Biochemist: The target is a GNAT family acetyltransferase from Eubacteriales.

Target sequence: MVEFSGLVKINFFKKEKFTGSCGGMCFKVESKDENSVLLATIWPGPYSSDHTPDEKKQYAEFAFSPEGLEEIQEWLEEQYQAQSALWKPVRIG

Starting minibinder: MSDEDLKALKKLYKFNSKNLKEVQALKKEAEENNPEELPSLEDMEKEFKRQKKKAKKMIEEEENS

Every structure and outcome here comes from computer prediction, not from an assay.

The first design combines E22D, M44K and E47L. Binder M44 rests on the target's Y47 and S48, while E22 grazes target G93 and E47 grazes target K17 and T19. How does it fare against the starting design?

Structural biologist: Far worse, in the prediction. The binder has no reliable placement, so no single change can be blamed.

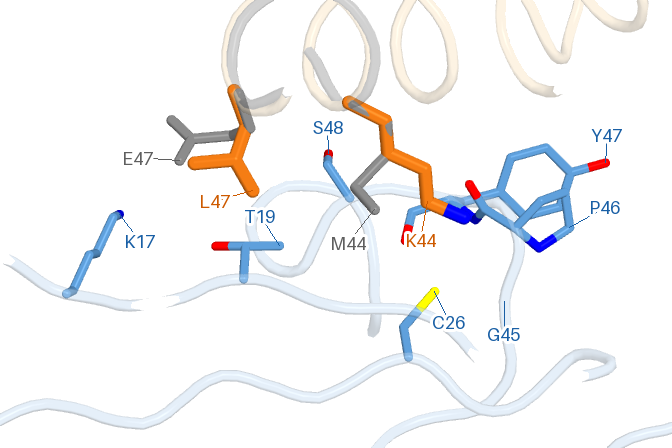
M44K and E47L, laid onto the earlier pose near target T19, Y47 and S48, with old side chains gray, new ones orange and target residues blue. In every panel, a dashed line is a polar contact in that particular model; the discussion ignores those that don't recur across predictions.

Biochemist: Will the target be bound less tightly after E47Y alone, replacing that glutamate beside its K17 and T19?

Structural biologist: Yes, much less tightly, as modelled, again without a dependable pose. Perhaps the ring is too bulky, or the negative charge near target K17 matters.

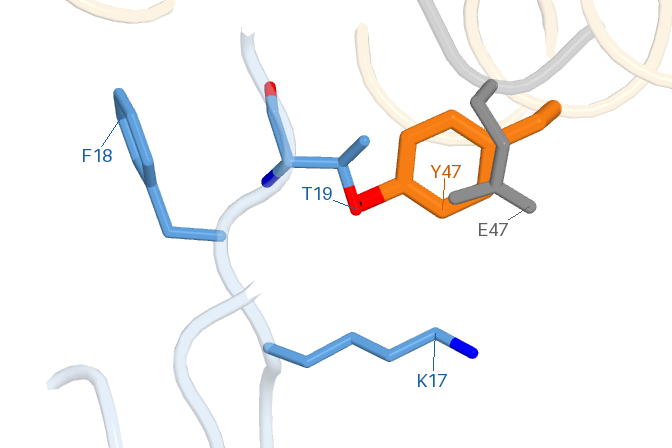
E47Y beside target K17, F18 and T19.

Biochemist: Binder F15, in the first helix, lies against target E3, L7, F18 and G20. How would F15Y change engagement?

Structural biologist: It strengthens predicted engagement and becomes the current lead. The ring keeps those contacts and gains a hydrogen bond to the backbone of target S21, so the hydroxyl probably adds an anchor without sacrificing packing.

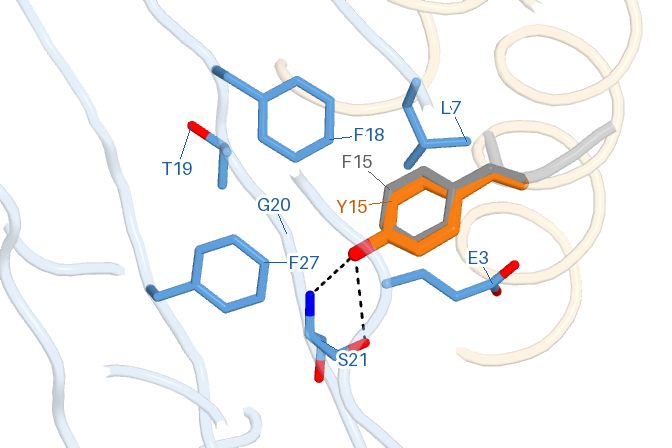
F15Y among target E3, L7, F18, G20 and S21.

Biochemist: Rate M44R, in the second helix, where the methionine meets target Y47 and S48: helps, hurts, or neutral?

Structural biologist: It hurts, by the prediction. Arginine keeps those neighbors and hydrogen-bonds to the backbone of target P46, but binder E37 loses its hydrogen bond to target Y47, and binder L26 leaves P46. Fitting it in may disturb the surroundings.

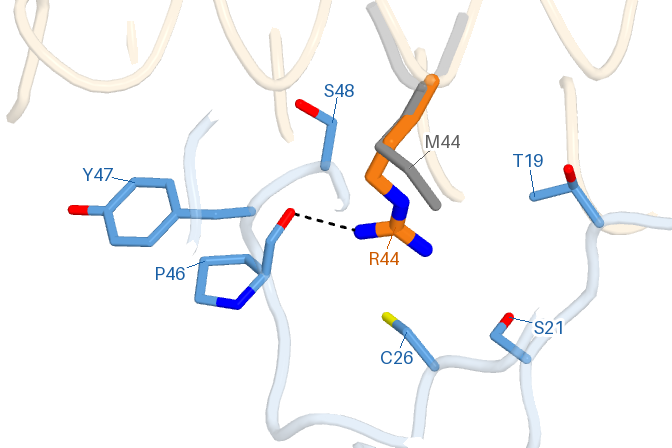
M44R near target P46, Y47 and S48.

Biochemist: And M44R together with E37M and S40G? Binder E37 hydrogen-bonds to target Y47, and S40 touches the target's Y47 and H51 and hydrogen-bonds to its S48. How does that fare?

Structural biologist: It is predicted to fare better, and becomes the current lead. M37 lies against target Y47 and I92, while G40 makes little contact. R44 now hydrogen-bonds to target T19, S21 and the G20 backbone, and touches C26, Y47 and S48. Since arginine alone hurt, one or both companions probably let it settle differently.

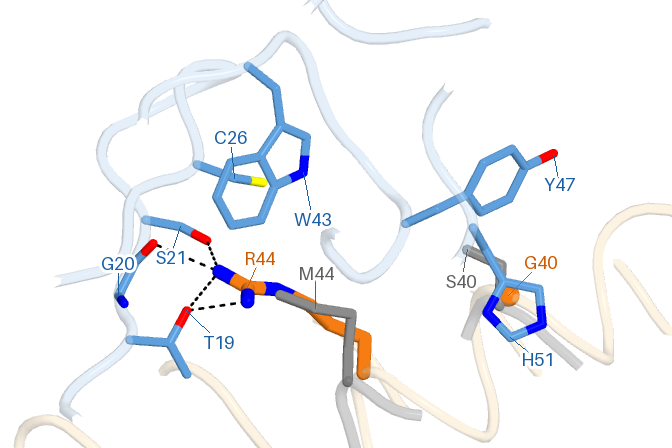
M44R and S40G near target T19, G20, S21, Y47 and H51.

Biochemist: Binder D5 forms a salt bridge with target K9, while A30 and P39 skim target I92 and H51, respectively. Is binding looser after D5Y, A30V and P39Q?

Structural biologist: Yes, it is expected to be looser. Y5 only leans on K9, V30 stays marginal, and Q39 contacts H51. The lost charge pair may contribute, as may binder R44 losing its bond to target S21.

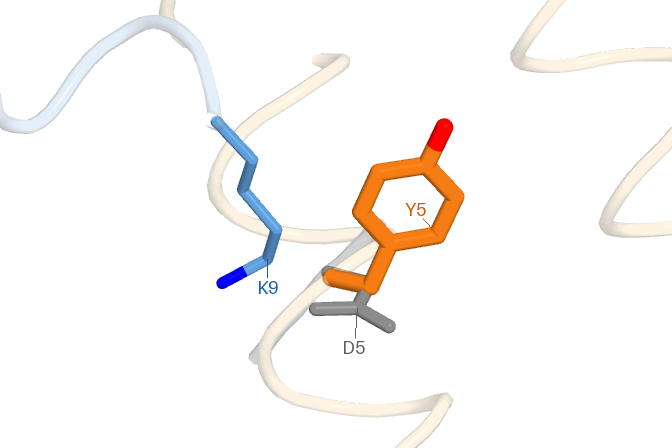
D5Y beside target K9.

Biochemist: What would K11Y, R44S and F48T do to engagement? Binder K11 touches target L7, R44 holds its hydrogen-bond network, and F48 covers target T19 and G20.

Structural biologist: They weaken it greatly in the prediction, leaving no trustworthy pose. Shrinking two central side chains plausibly removes much of the contact surface, though the changes aren't separated.

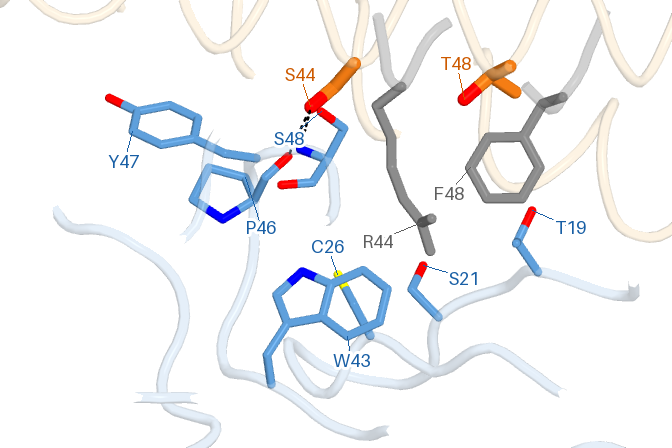
R44S and F48T near target T19, S21, Y47 and S48.

Biochemist: Binder P39 only brushes target H51. Does P39I help or hurt?

Structural biologist: It is predicted to hurt. Isoleucine touches H51 just as lightly, so contacts don't explain it. Proline may suit the start of the second helix.

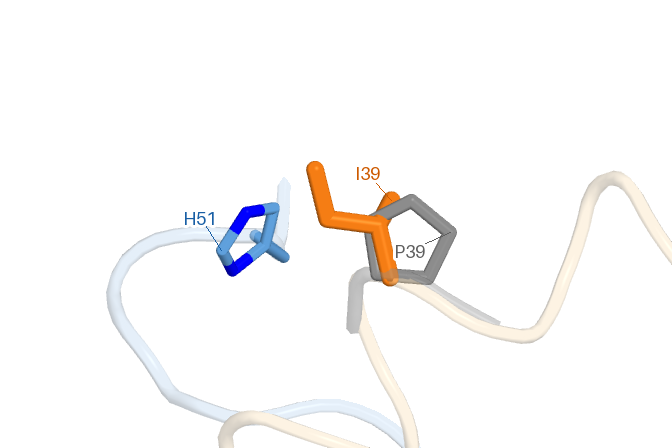
P39I beside target H51.

Biochemist: Binder D43 hydrogen-bonds to target S48 and touches H51, close to the target's D50. How does D43S compare with the current lead?

Structural biologist: It fares better, as computed, and is carried forward. Serine keeps the hydrogen bond and the H51 contact, and probably relieves repulsion between the two aspartates.

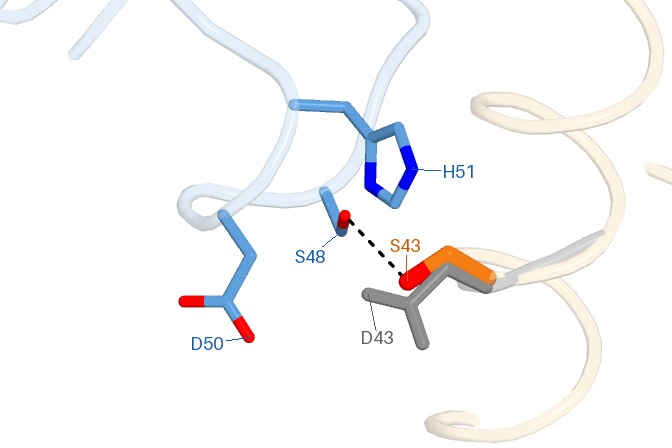
D43S near target S48, D50 and H51.

Biochemist: Next come L41I, R44M and F48W. Binder L41 sits on target P46 and Y47, R44 bonds to target T19, G20 and S21, and F48 covers T19 and G20. Is the target held less tightly?

Structural biologist: Yes, less tightly, the prediction says. I41 loses P46, and M44 keeps the packing but none of the hydrogen bonds. W48 extends to S21, which apparently doesn't compensate.

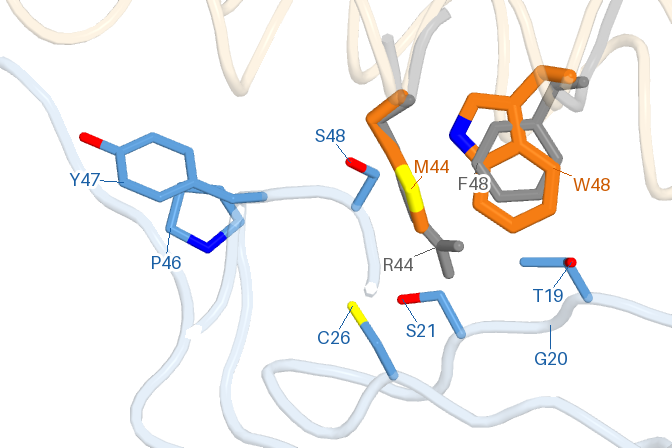
R44M and F48W near target T19, G20, S21 and Y47.

Biochemist: How would K18P, G40P and E47L affect engagement? Binder K18 pairs with target E3, G40 skims target Y47, S48 and H51, and E47 rests on target T19 and S48.

Structural biologist: Modelled engagement weakens sharply. P18 loses the salt bridge, P40 presses on Y47 and H51, and L47 makes only faint contact. Prolines can also distort helices, so several causes are plausible.

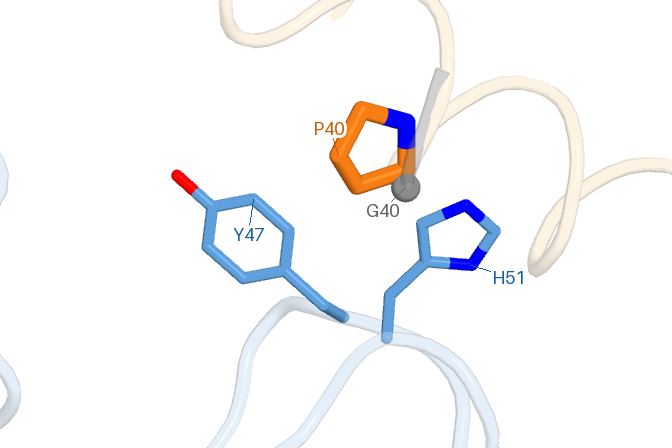
G40P beside target Y47 and H51.

Biochemist: Binder E29 lies against target I92. How do you rate E29K?

Structural biologist: It helps in the prediction, giving a new current lead. Lysine touches I92 too, and binder Q51 gains contact with target F18. The local contacts offer no clear explanation.

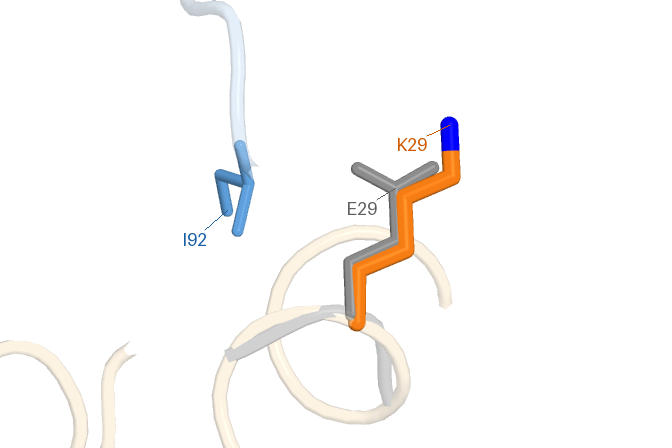
E29K beside target I92.

Biochemist: How does F48Y fare, adding a hydroxyl to the binder ring over target T19 and G20?

Structural biologist: Far worse, as predicted. Y48 loses G20, and binder R44 gives up its hydrogen bonds to T19 and G20, turning toward target P46. The hydroxyl seems to have no room here and may displace the arginine.

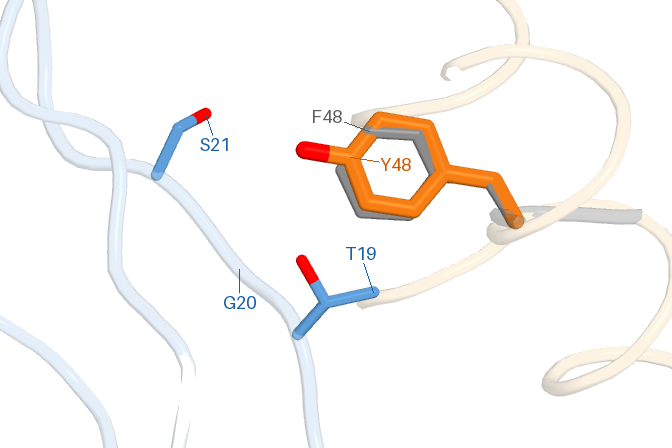
F48Y near target T19, G20 and S21.

Biochemist: Is binding less tight after N19L, L26T and R44W? Binder N19 grazes target S21, L26 touches target V90 and I92, and R44 bonds to the T19 to S21 strand.

Structural biologist: Yes, predicted binding is much weaker. L19 meets target G20, and T26 hydrogen-bonds to the backbone of target I92 and G93. W44 touches a broad patch and bonds to the backbone of target P46 and Y47, but loses the strand hydrogen bonds. That loss may matter more than the added contact, though three changes share the result.

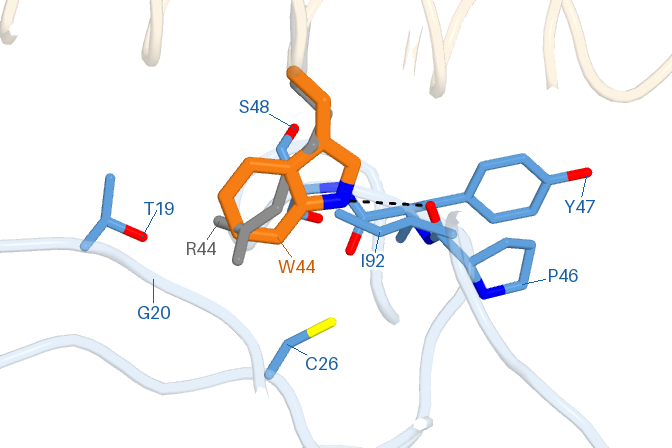
R44W among target T19, C26, P46, Y47 and I92.

Biochemist: Binder G40 sits just off target Y47, S48 and H51. What does G40A do to engagement?

Structural biologist: It greatly weakens computed engagement. The methyl meets Y47 and H51, while binder S43 loses H51 and binder E47 loses S48. Serine was accommodated at the start, but the current lead's fit seems too close for any side chain.

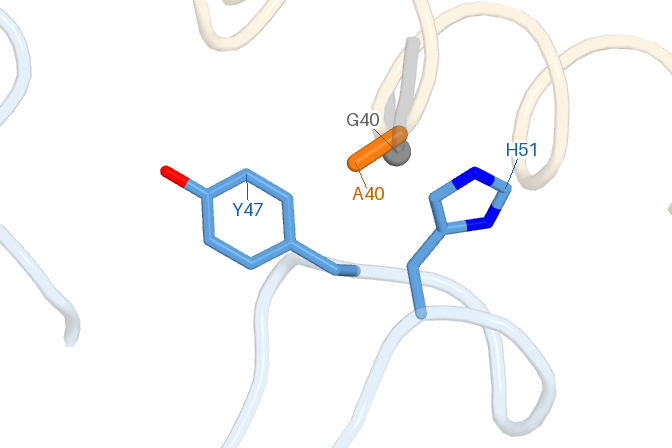
G40A beside target Y47 and H51.

Biochemist: Rate M1S, K11R and N19K. Binder M1 has no lasting target contact, while K11 and N19 lightly touch target L7 and S21, respectively.

Structural biologist: Together they are predicted to help, and this becomes the current lead. S1 stays free, R11 hydrogen-bonds to the backbone of target G6, and K19 bonds to target S21, including its backbone. Binder R44 loses S21, but binder K18 pairs with target E3. Longer hydrogen-bond donors plausibly reach farther, though neither is isolated.

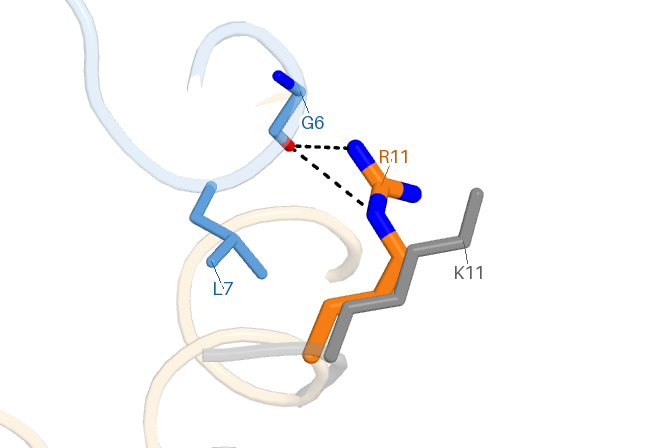
K11R near target G6 and L7.

Biochemist: Binder E22 grazes target S21, L26 rests on target I92, and N33 on target G93. How does a design with E22T, L26Q and N33Y fare?

Structural biologist: About equally, in the prediction, so the current lead stays. T22 loses contact, while Q26 and Y33 keep the same partners. This edge appears tolerant.

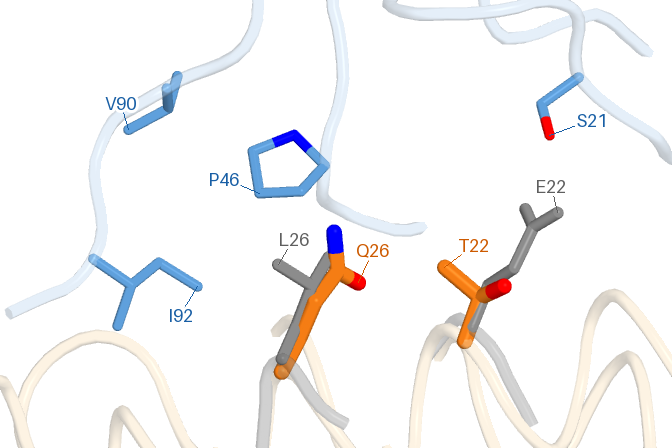
L26Q and E22T near target S21, P46 and I92.

Biochemist: Will A30Y, M37T and K54L loosen binding? Binder A30 skims target I92, M37 touches target Y47 and I92, and K54 forms a salt bridge with target E16.

Structural biologist: No, predicted binding is about as tight, and the current lead stays. Y30 contacts I92, T37 keeps both partners, and L54 trades the salt bridge for packing against target F12 and E16. Binder L26 and K29 lose I92, so gains and losses may cancel.

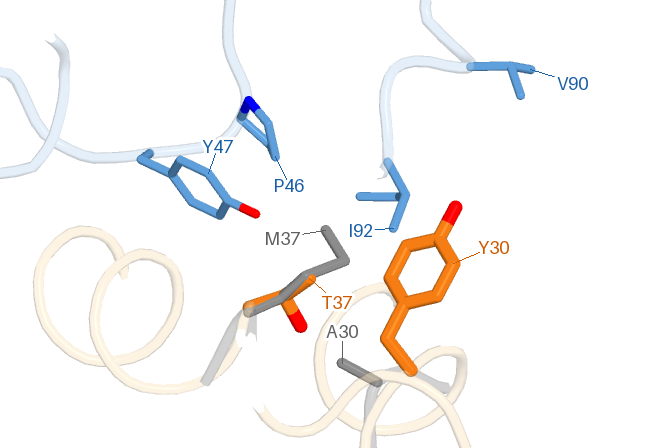
M37T and A30Y near target Y47 and I92.

Biochemist: Which design is best overall?

Structural biologist: The one carrying M1S, K11R, F15Y, N19K, E29K, E37M, S40G, D43S and M44R. It is predicted to be far better than the start, with a confidently modelled interface.

Final sequence: SSDEDLKALKRLYKYNSKKLKEVQALKKKAEENNPEMLPGLESREKEFKRQKKKAKKMIEEEENS

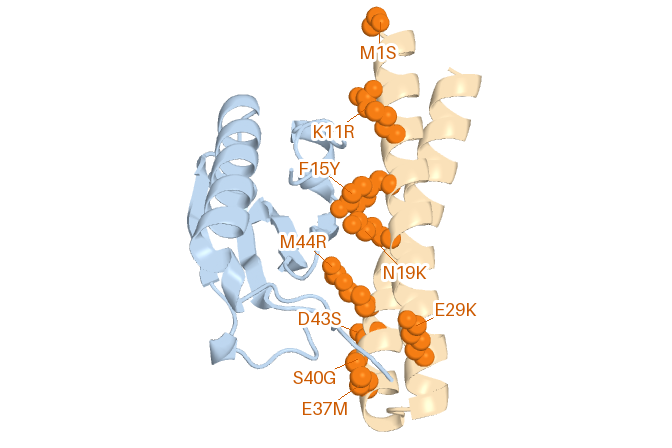
The final complex, with the target pale blue, the binder pale orange and side chains that differ from the start as orange spheres.

Biochemist: What does this target want from a binder?

Structural biologist: The predictions favor aromatic packing and hydrogen bonds along the target's F18 to S21 strand. That means tyrosine at binder position 15, phenylalanine at 48, and arginine at 44 when accompanied by M37 and G40. Beside the target's Y47 to H51 loop, they favor glycine at binder 40 and a small, neutral hydrogen-bonding residue at 43. Long basic side chains at 11 and 19 are favored as a group with S1, as is lysine at 29. Binder D5, P39, L41 and E47 seem worth keeping, while positions 26, 30, 33 and 54 look more forgiving. The predictions argue against tyrosine at 47 or 48, added bulk at 40, and negative charge beside target D50.